# A helical minibinder on the surface of 6-phospho-beta-glucosidase

The surface covered by the binder belonged to a segment of a bacterial 6-phospho-beta-glucosidase. It comprised a helical face bearing both charged and nonpolar side chains, a short strand, and several neighbouring loops. The binder was a minibinder of 87 residues in four helices.

Target sequence: MRYSTLASFPKDFFWGGSTSAYQVEGAWNEDGKGPSVIDMRASYPEGTTDFKVASDHYHRYKEDVKMFAEMGLKAYRFSIAWTRIIPDGDGEINQKGIEFYHSLIDELRRYGIEPIVTMYHFDLPHALQVKGGWSNRGTVDAFERYAEVLFKEYGQKVKKLADH

Starting binder sequence: MKELKELIDELIENVKRYSKNLADKMLEYIERLKREAREYLKSPEGGEELLRKLQRTVIVAFPGLSQEEVNRYARRILRAIERELSQ

Backbone model:
Amino acid sequence: MRYSTLASFPKDFFWGGSTSAYQVEGAWNEDGKGPSVIDMRASYPEGTTDFKVASDHYHRYKEDVKMFAEMGLKAYRFSIAWTRIIPDGDGEINQKGIEFYHSLIDELRRYGIEPIVTMYHFDLPHALQVKGGWSNRGTVDAFERYAEVLFKEYGQKVKKLADH
Amino acid sequence: MKELKELIDELIENVKRYSKNLADKMLEYIERLKREAREYLKSPEGGEELLRKLQRTVIVAFPGLSQEEVNRYARRILRAIERELSQ
């Protein structure tokens, strides 16, 4: 696994908020996003009031960032959803997904909140899972191409961009 | 069953381990949510919004919790708020 050695994490950063994309974003199939293995899970708790709306960070991220600023956060760690950027895990890039994370990063920085960006948090694209997932060398190659997209798009915009 | 004060104190004490300023601002935020809670709870939609705000508060206070643990903690706080309003 390749890891950028130019990125460093300050030891004294307060990690006061840490989310994965699938935990908070909702909008699992909107704006060109493809499905992940998390999205394809069959066993969601029955009777749950629409948690996608209640946790809908994808549409309400500006409210959430304002809330984090009001709480005094100086850094916020989040993951990028692979399938929001490359819906099939490899190949075509989804520009709406690219734009979403630019907007989230811009909003965080407007409030003086340092974004700490993780490229992956266990939300493997479904299209790669059906080809064998991490047992397939092609998945590793696809991740490298995905990581290159993220570094090109966000690498000069954020100080911390890492696989996790 | 924990009382609302106890649940809030646990949040704030954990945040103080990282930042006194963050703990102070978070307490102000929680107290505002408590004052507004009766209005939020007039409708199902308002209750969901209050729950969402509590979930974000728990995420900030306990960055190591799973999504399930965050949701469970936030619902405990919401139920404690409801109990106090019913007294």

All structures and effects on binding described here were computed, and none was measured. Each design was made from the best one so far, called the reference, and compared with it. Replacements always refer to the binder.

## The margins of the interface

For T57→V/Q67→P, the predicted affinity improved. Binder Q67, in helix 4, had rested against target Q23 and hydrogen-bonded to its backbone. Proline gave up that bond but lay against target Y22, Q23 and F51, suggesting that a compact nonpolar ring suited this partly aromatic patch. Position 57, in helix 3, only grazed target M71 as either threonine or valine. The share of each replacement could not be separated, and both entered the reference.

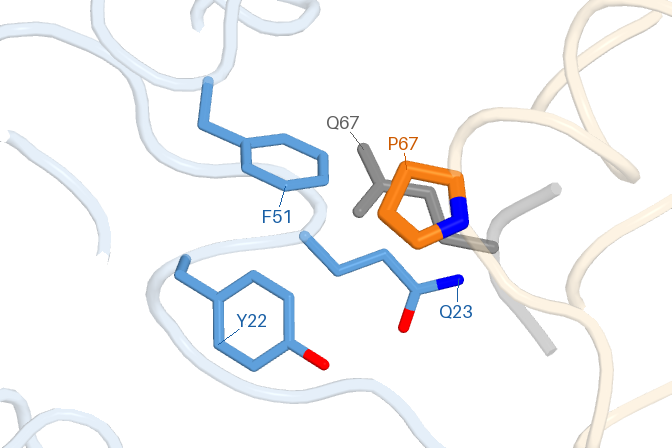
Q67→P beside target Y22, Q23 and F51, with the old side chain in gray, the new one in orange and target residues in blue. Throughout, dashed lines are the polar contacts of just the one model drawn; a bond that most other predictions lack is treated as absent in the text.

When K25→F/R32→Q was introduced into helix 2, predicted binding went down. Phenylalanine kept the lysine's contact with target M71 and added G72. Glutamine, however, found no stable partner where binder R32 had formed a salt bridge with target E70, and binder R56 no longer packed against target D64. The added nonpolar contact may have been too little to repay these losses. The reference was unchanged.

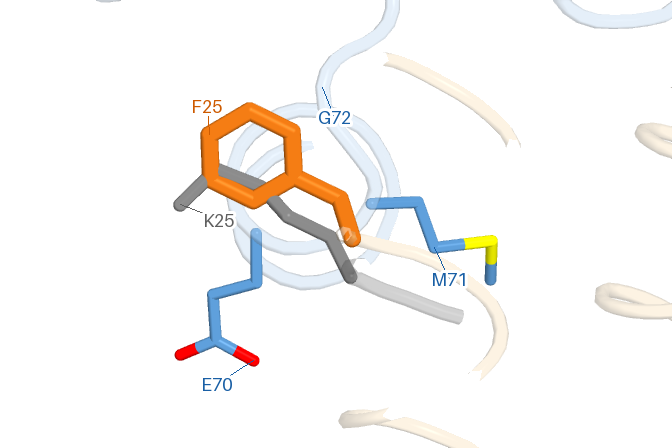
K25→F near target E70, M71 and G72.

## The charged patch and the adjoining loop

With L22→H/R52→A in place, the binder was expected to bind less well. In helix 2, L22 had lain against target G72 and L73; histidine touched W15 and G72 and hydrogen-bonded to the G72 backbone. In helix 3, R52 had formed a salt bridge with target D64 and a hydrogen bond to the S55 backbone, while lying against the like-charged R60. Alanine merely touched S55. New contacts from binder V60 to target W15 and binder N71 to target T49 did not rescue the design, perhaps because the arginine's polar bonds were worth more. Neither replacement was kept.

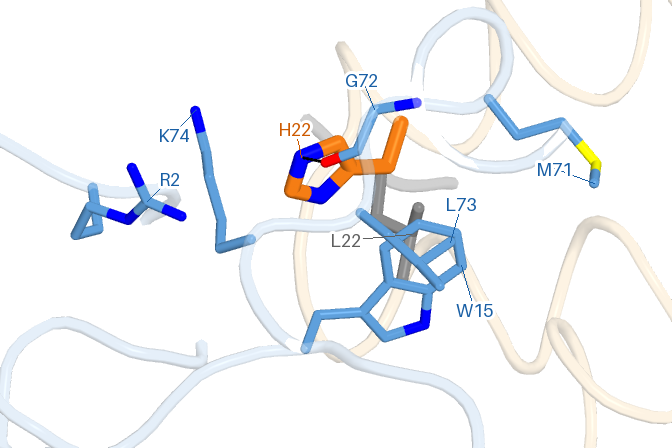
L22→H among target W15, M71, G72, L73 and K74.

In the K25→F/R52→F variant, the modelled interaction was weakened. Binder F25 again touched target M71 and G72, while F52 lay against target R60 and M67 but could form neither of the arginine's polar bonds. Binder R56 took up a hydrogen bond to the target S55 backbone but lost V24, and binder Y29 lost target M67. Aromatic packing seemed a poor substitute for charge pairing, although K25→F could also have contributed. The pair was discarded.

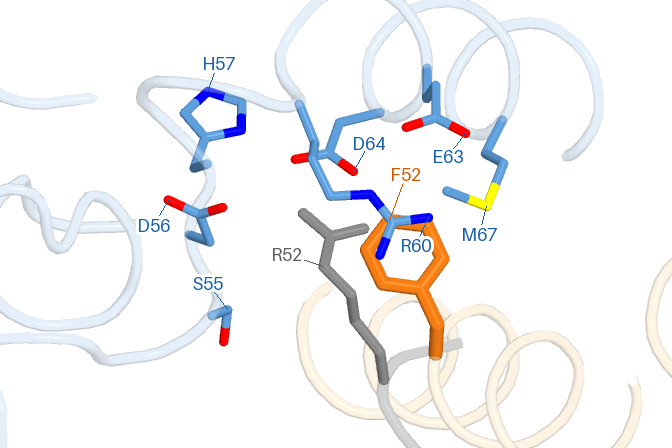
R52→F facing target S55, R60, E63, D64 and M67.

Predicted affinity for R52→E/K53→I, both in helix 3, was compromised. Glutamate might have paired with target R60, but it only brushed R60 and S55, and the bridge to D64 was gone. Isoleucine packed against target M67, which the lysine had hardly reached. Binder R56 came close to the like-charged target R60, and contacts with target T19, Y22 and V24 were lost. Removing two positive charges near the acidic E63 and D64 of the target was a plausible cause. The reference stood.

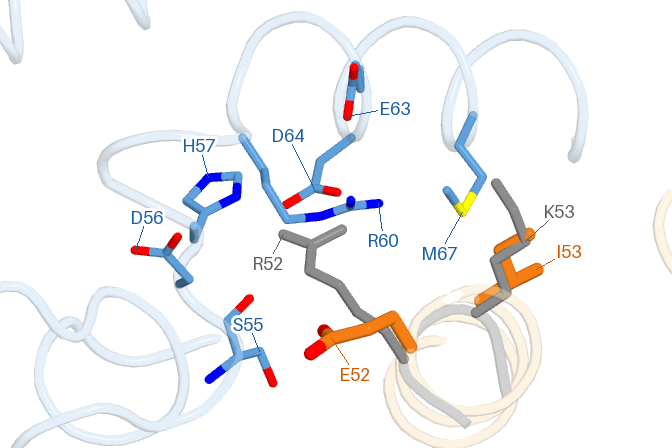
R52→E/K53→I opposite target S55, R60, E63, D64 and M67.

## Helix 2 and its neighbouring contacts

Making R32→P/P67→V lowered predicted binding. Proline at binder position 32 abolished the salt bridge to target E70 and, lacking a backbone amide hydrogen, may have disturbed helix 2. Valine at position 67 kept target Q23 and F51 but lost Y22, and binder R56 lost target V24. Either replacement could have been responsible, and neither was retained.

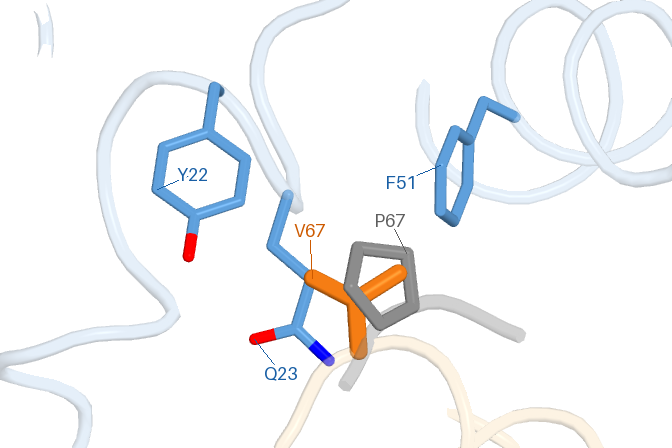
P67→V beside target Y22, Q23 and F51.

The binder carrying Y29→F was predicted to bind better. In helix 2, the tyrosine had lain against target M67, E70 and M71; phenylalanine kept both methionines but lost E70 in this model. Binder R56 also lost target V24, so no added contact explained the gain. One inference was that a plain ring suited the methionine surface better than one with a hydroxyl that made no hydrogen bond to the target. This design became the reference.

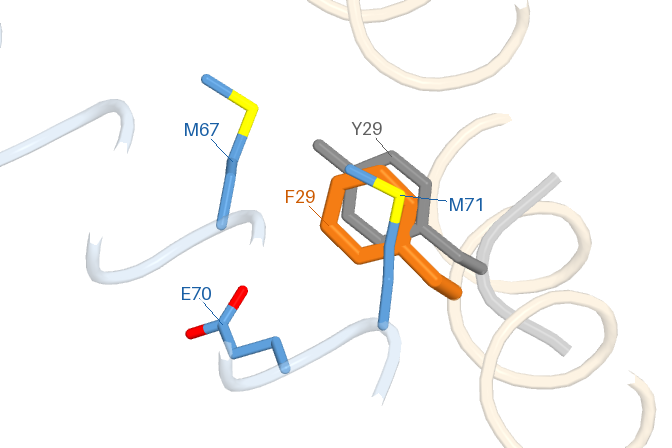
Y29→F against target M67, E70 and M71.

In the K25→E/R56→K variant, the computed interaction became weaker. Binder E25 traded contact with target M71 for packing and a backbone hydrogen bond at G72. In helix 3, lysine reproduced the contacts of R56: a hydrogen bond to target S55, a salt bridge with D64, and packing against D64, M67 and F68. Binder M26 gained target M71, while binder E49 approached the like-charged target E63. These changes gave no clear explanation, and the pair was not carried forward.

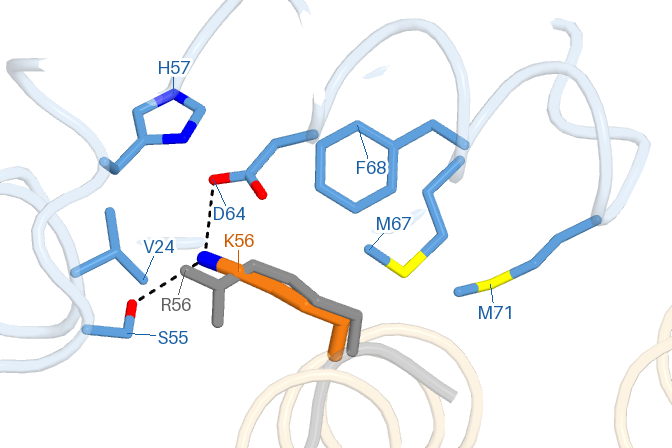
R56→K among target S55, D64, M67 and F68.

## The target's F14–W15 loop and the helical face

For N14→D/L22→Q, the predicted affinity was higher. Binder N14, in helix 1, had no consistent partner, whereas aspartate rested against target W15. Binder L22 had touched only target G72 in the reference; glutamine kept that contact and also reached F14. Binder M26 gained target M71. Both new side chains were polar yet contributed packing, so broader coverage of the aromatic loop was a possible explanation. The two were adopted together as the new reference.

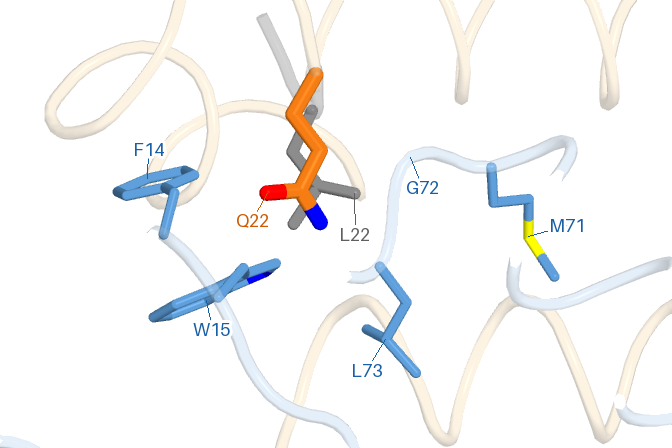
L22→Q near target F14, W15, G72 and L73.

When V15→S/N71→L was made, predicted binding fell sharply. Binder V15, in helix 1, had nestled against target F14 and W15, but the smaller, polar serine held neither. Position 71, in helix 4, remained marginal: asparagine had grazed target G47 and T49, and leucine grazed only T49. The binder shifted, gaining contacts with target S18, Q23 and V24 while its Q22 and K25 left target G72. Loss of the valine's nonpolar fit seemed the likelier cause, and the design was set aside.

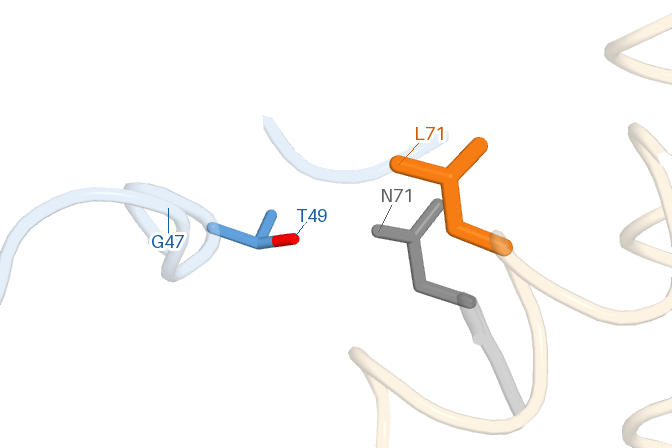
N71→L near target G47 and T49.

With V15→F alone, the binder was expected to bind far less well. Phenylalanine made no lasting contact with the target, losing both F14 and W15, and binder R56 regaining target V24 did not compensate. Together with the serine variant, this suggested that the site required a side chain both nonpolar and close to valine in size. V15 stayed in the reference.

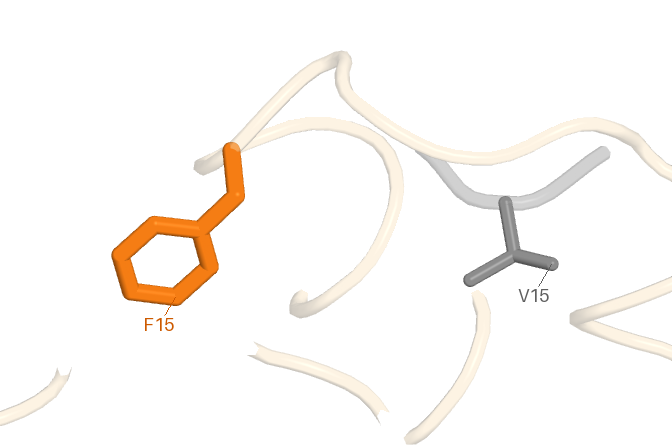
V15→F, with the old binder laid onto the new pose and no target residue close enough to be drawn.

In the K53→E variant, the predicted interaction was greatly weakened. Binder K53 had packed against target M67 in the reference, but the variant could not be placed reliably, so its contacts were unknown. A negative charge may have been repelled by the acidic residues of the target helix. The earlier decline with neutral isoleucine was compatible with a preference for positive charge here, though that design had also changed R52. Lysine was retained.

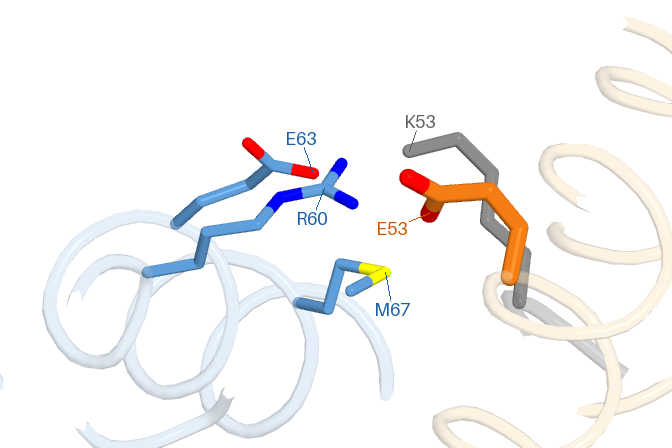
K53→E, laid onto the earlier design's pose, near target R60, E63 and M67.

Predicted affinity for Q22→Y/K25→E was severely compromised. Binder Y22 touched target G72 and L73 but lost the glutamine's contact with F14. Binder K25 had lain against target M71 and G72, close to the like-charged K74; glutamate formed no bridge to K74 and scarcely reached M71. The binder moved on the target, possibly because the bulky ring fitted poorly, the shorter acid packed poorly, or both. The reference was kept.

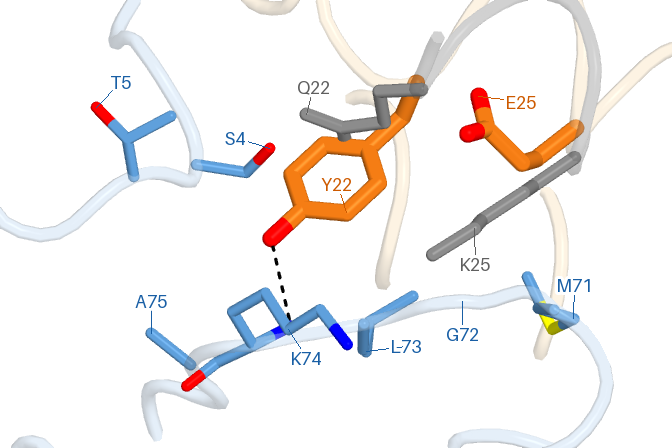
Q22→Y/K25→E near target M71, G72, L73 and K74, with the old binder laid onto the new pose.

Introducing R52→F/V57→L into helix 3 reduced predicted binding. Binder F52 lay against target S55, R60 and M67, again without the arginine's salt bridge to D64 or hydrogen bond to S55. Leucine touched target M71 just as valine had. Binder Q22 lost target F14, and binder K25 lost target G72. Every design lacking R52 had declined, which pointed to its polar bonds, although it was never replaced alone. This pair was also dropped.

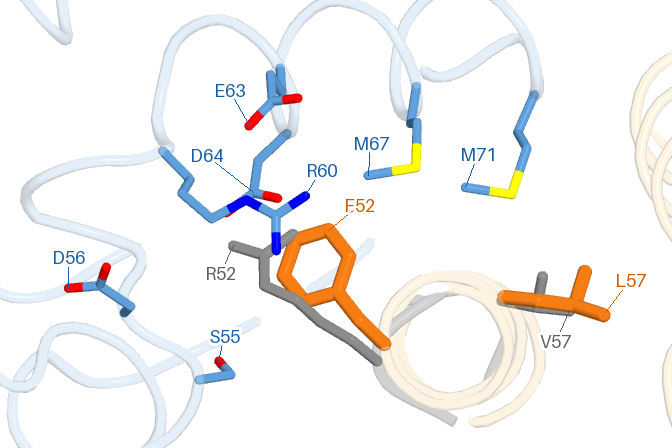
R52→F/V57→L facing target S55, R60, D64, M67 and M71.

With Y18→H/R32→Y in place, the binder was predicted to bind much more weakly. Binder Y18, in helix 1, had covered target F14 and W15, and R32 had paired with target E70. No dependable arrangement was obtained for the variant. A smaller, more polar ring at position 18 and the loss of charge at position 32 may have loosened two separate attachment points. Neither replacement was adopted.

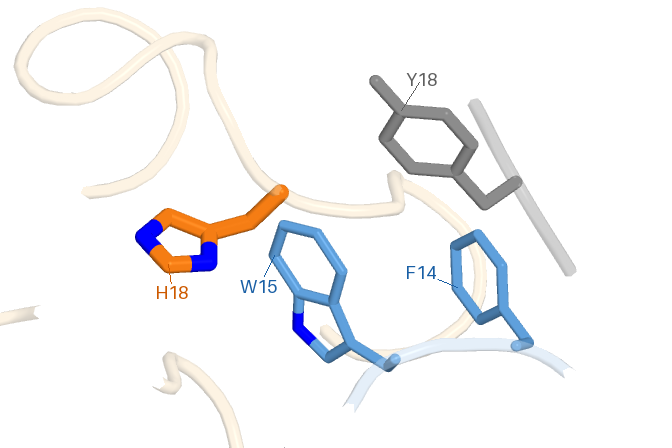
Y18→H, laid onto the earlier design's pose, beside target F14 and W15.

## The interface as a whole

The best design carried N14→D/L22→Q/Y29→F/T57→V/Q67→P. Its interface was modelled with confidence, and its predicted binding was far better than that of the starting binder.

Final binder sequence: MKELKELIDELIEDVKRYSKNQADKMLEFIERLKREAREYLKSPEGGEELLRKLQRVVIVAFPGLSPEEVNRYARRILRAIERELSQ

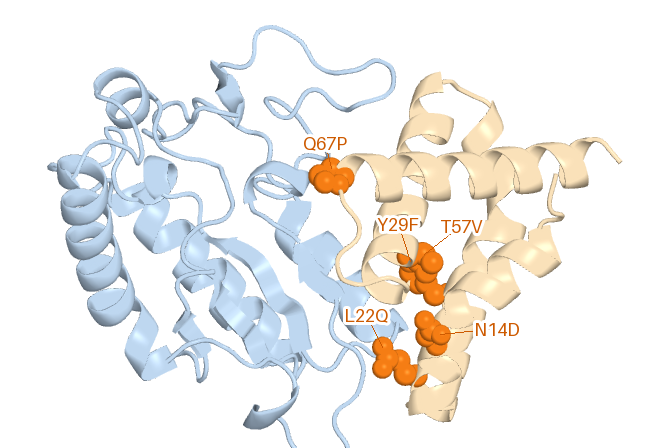
The final complex, with the target in pale blue, the binder in pale orange and the side chains that differ from the start as orange spheres.

The predictions favored closely fitted nonpolar contacts beside a charged patch. Against target F14 and W15, they favored a compact valine at binder position 15 and tyrosine at 18, flanked by D14 and Q22. Against target M67 and M71, they favored phenylalanine over tyrosine at binder position 29, with K25 and V57 alongside M71. Binder V60 covered target F68, M71 and L73 but was never varied, and P67 appeared to suit target Y22, Q23 and F51.

On the acidic face, the predictions favored positive side chains: binder R52 and R56 paired with target D64, R32 paired with E70, and K53 lay nearby on M67. The clearest things to avoid, each tested alone, were a bulky ring at binder position 15 and an acid at 53. With less certainty, because they came only in pairs, the predictions also disfavored serine at 15, replacing any of those arginines or Y18, a ring at 22, and glutamate or phenylalanine at 25.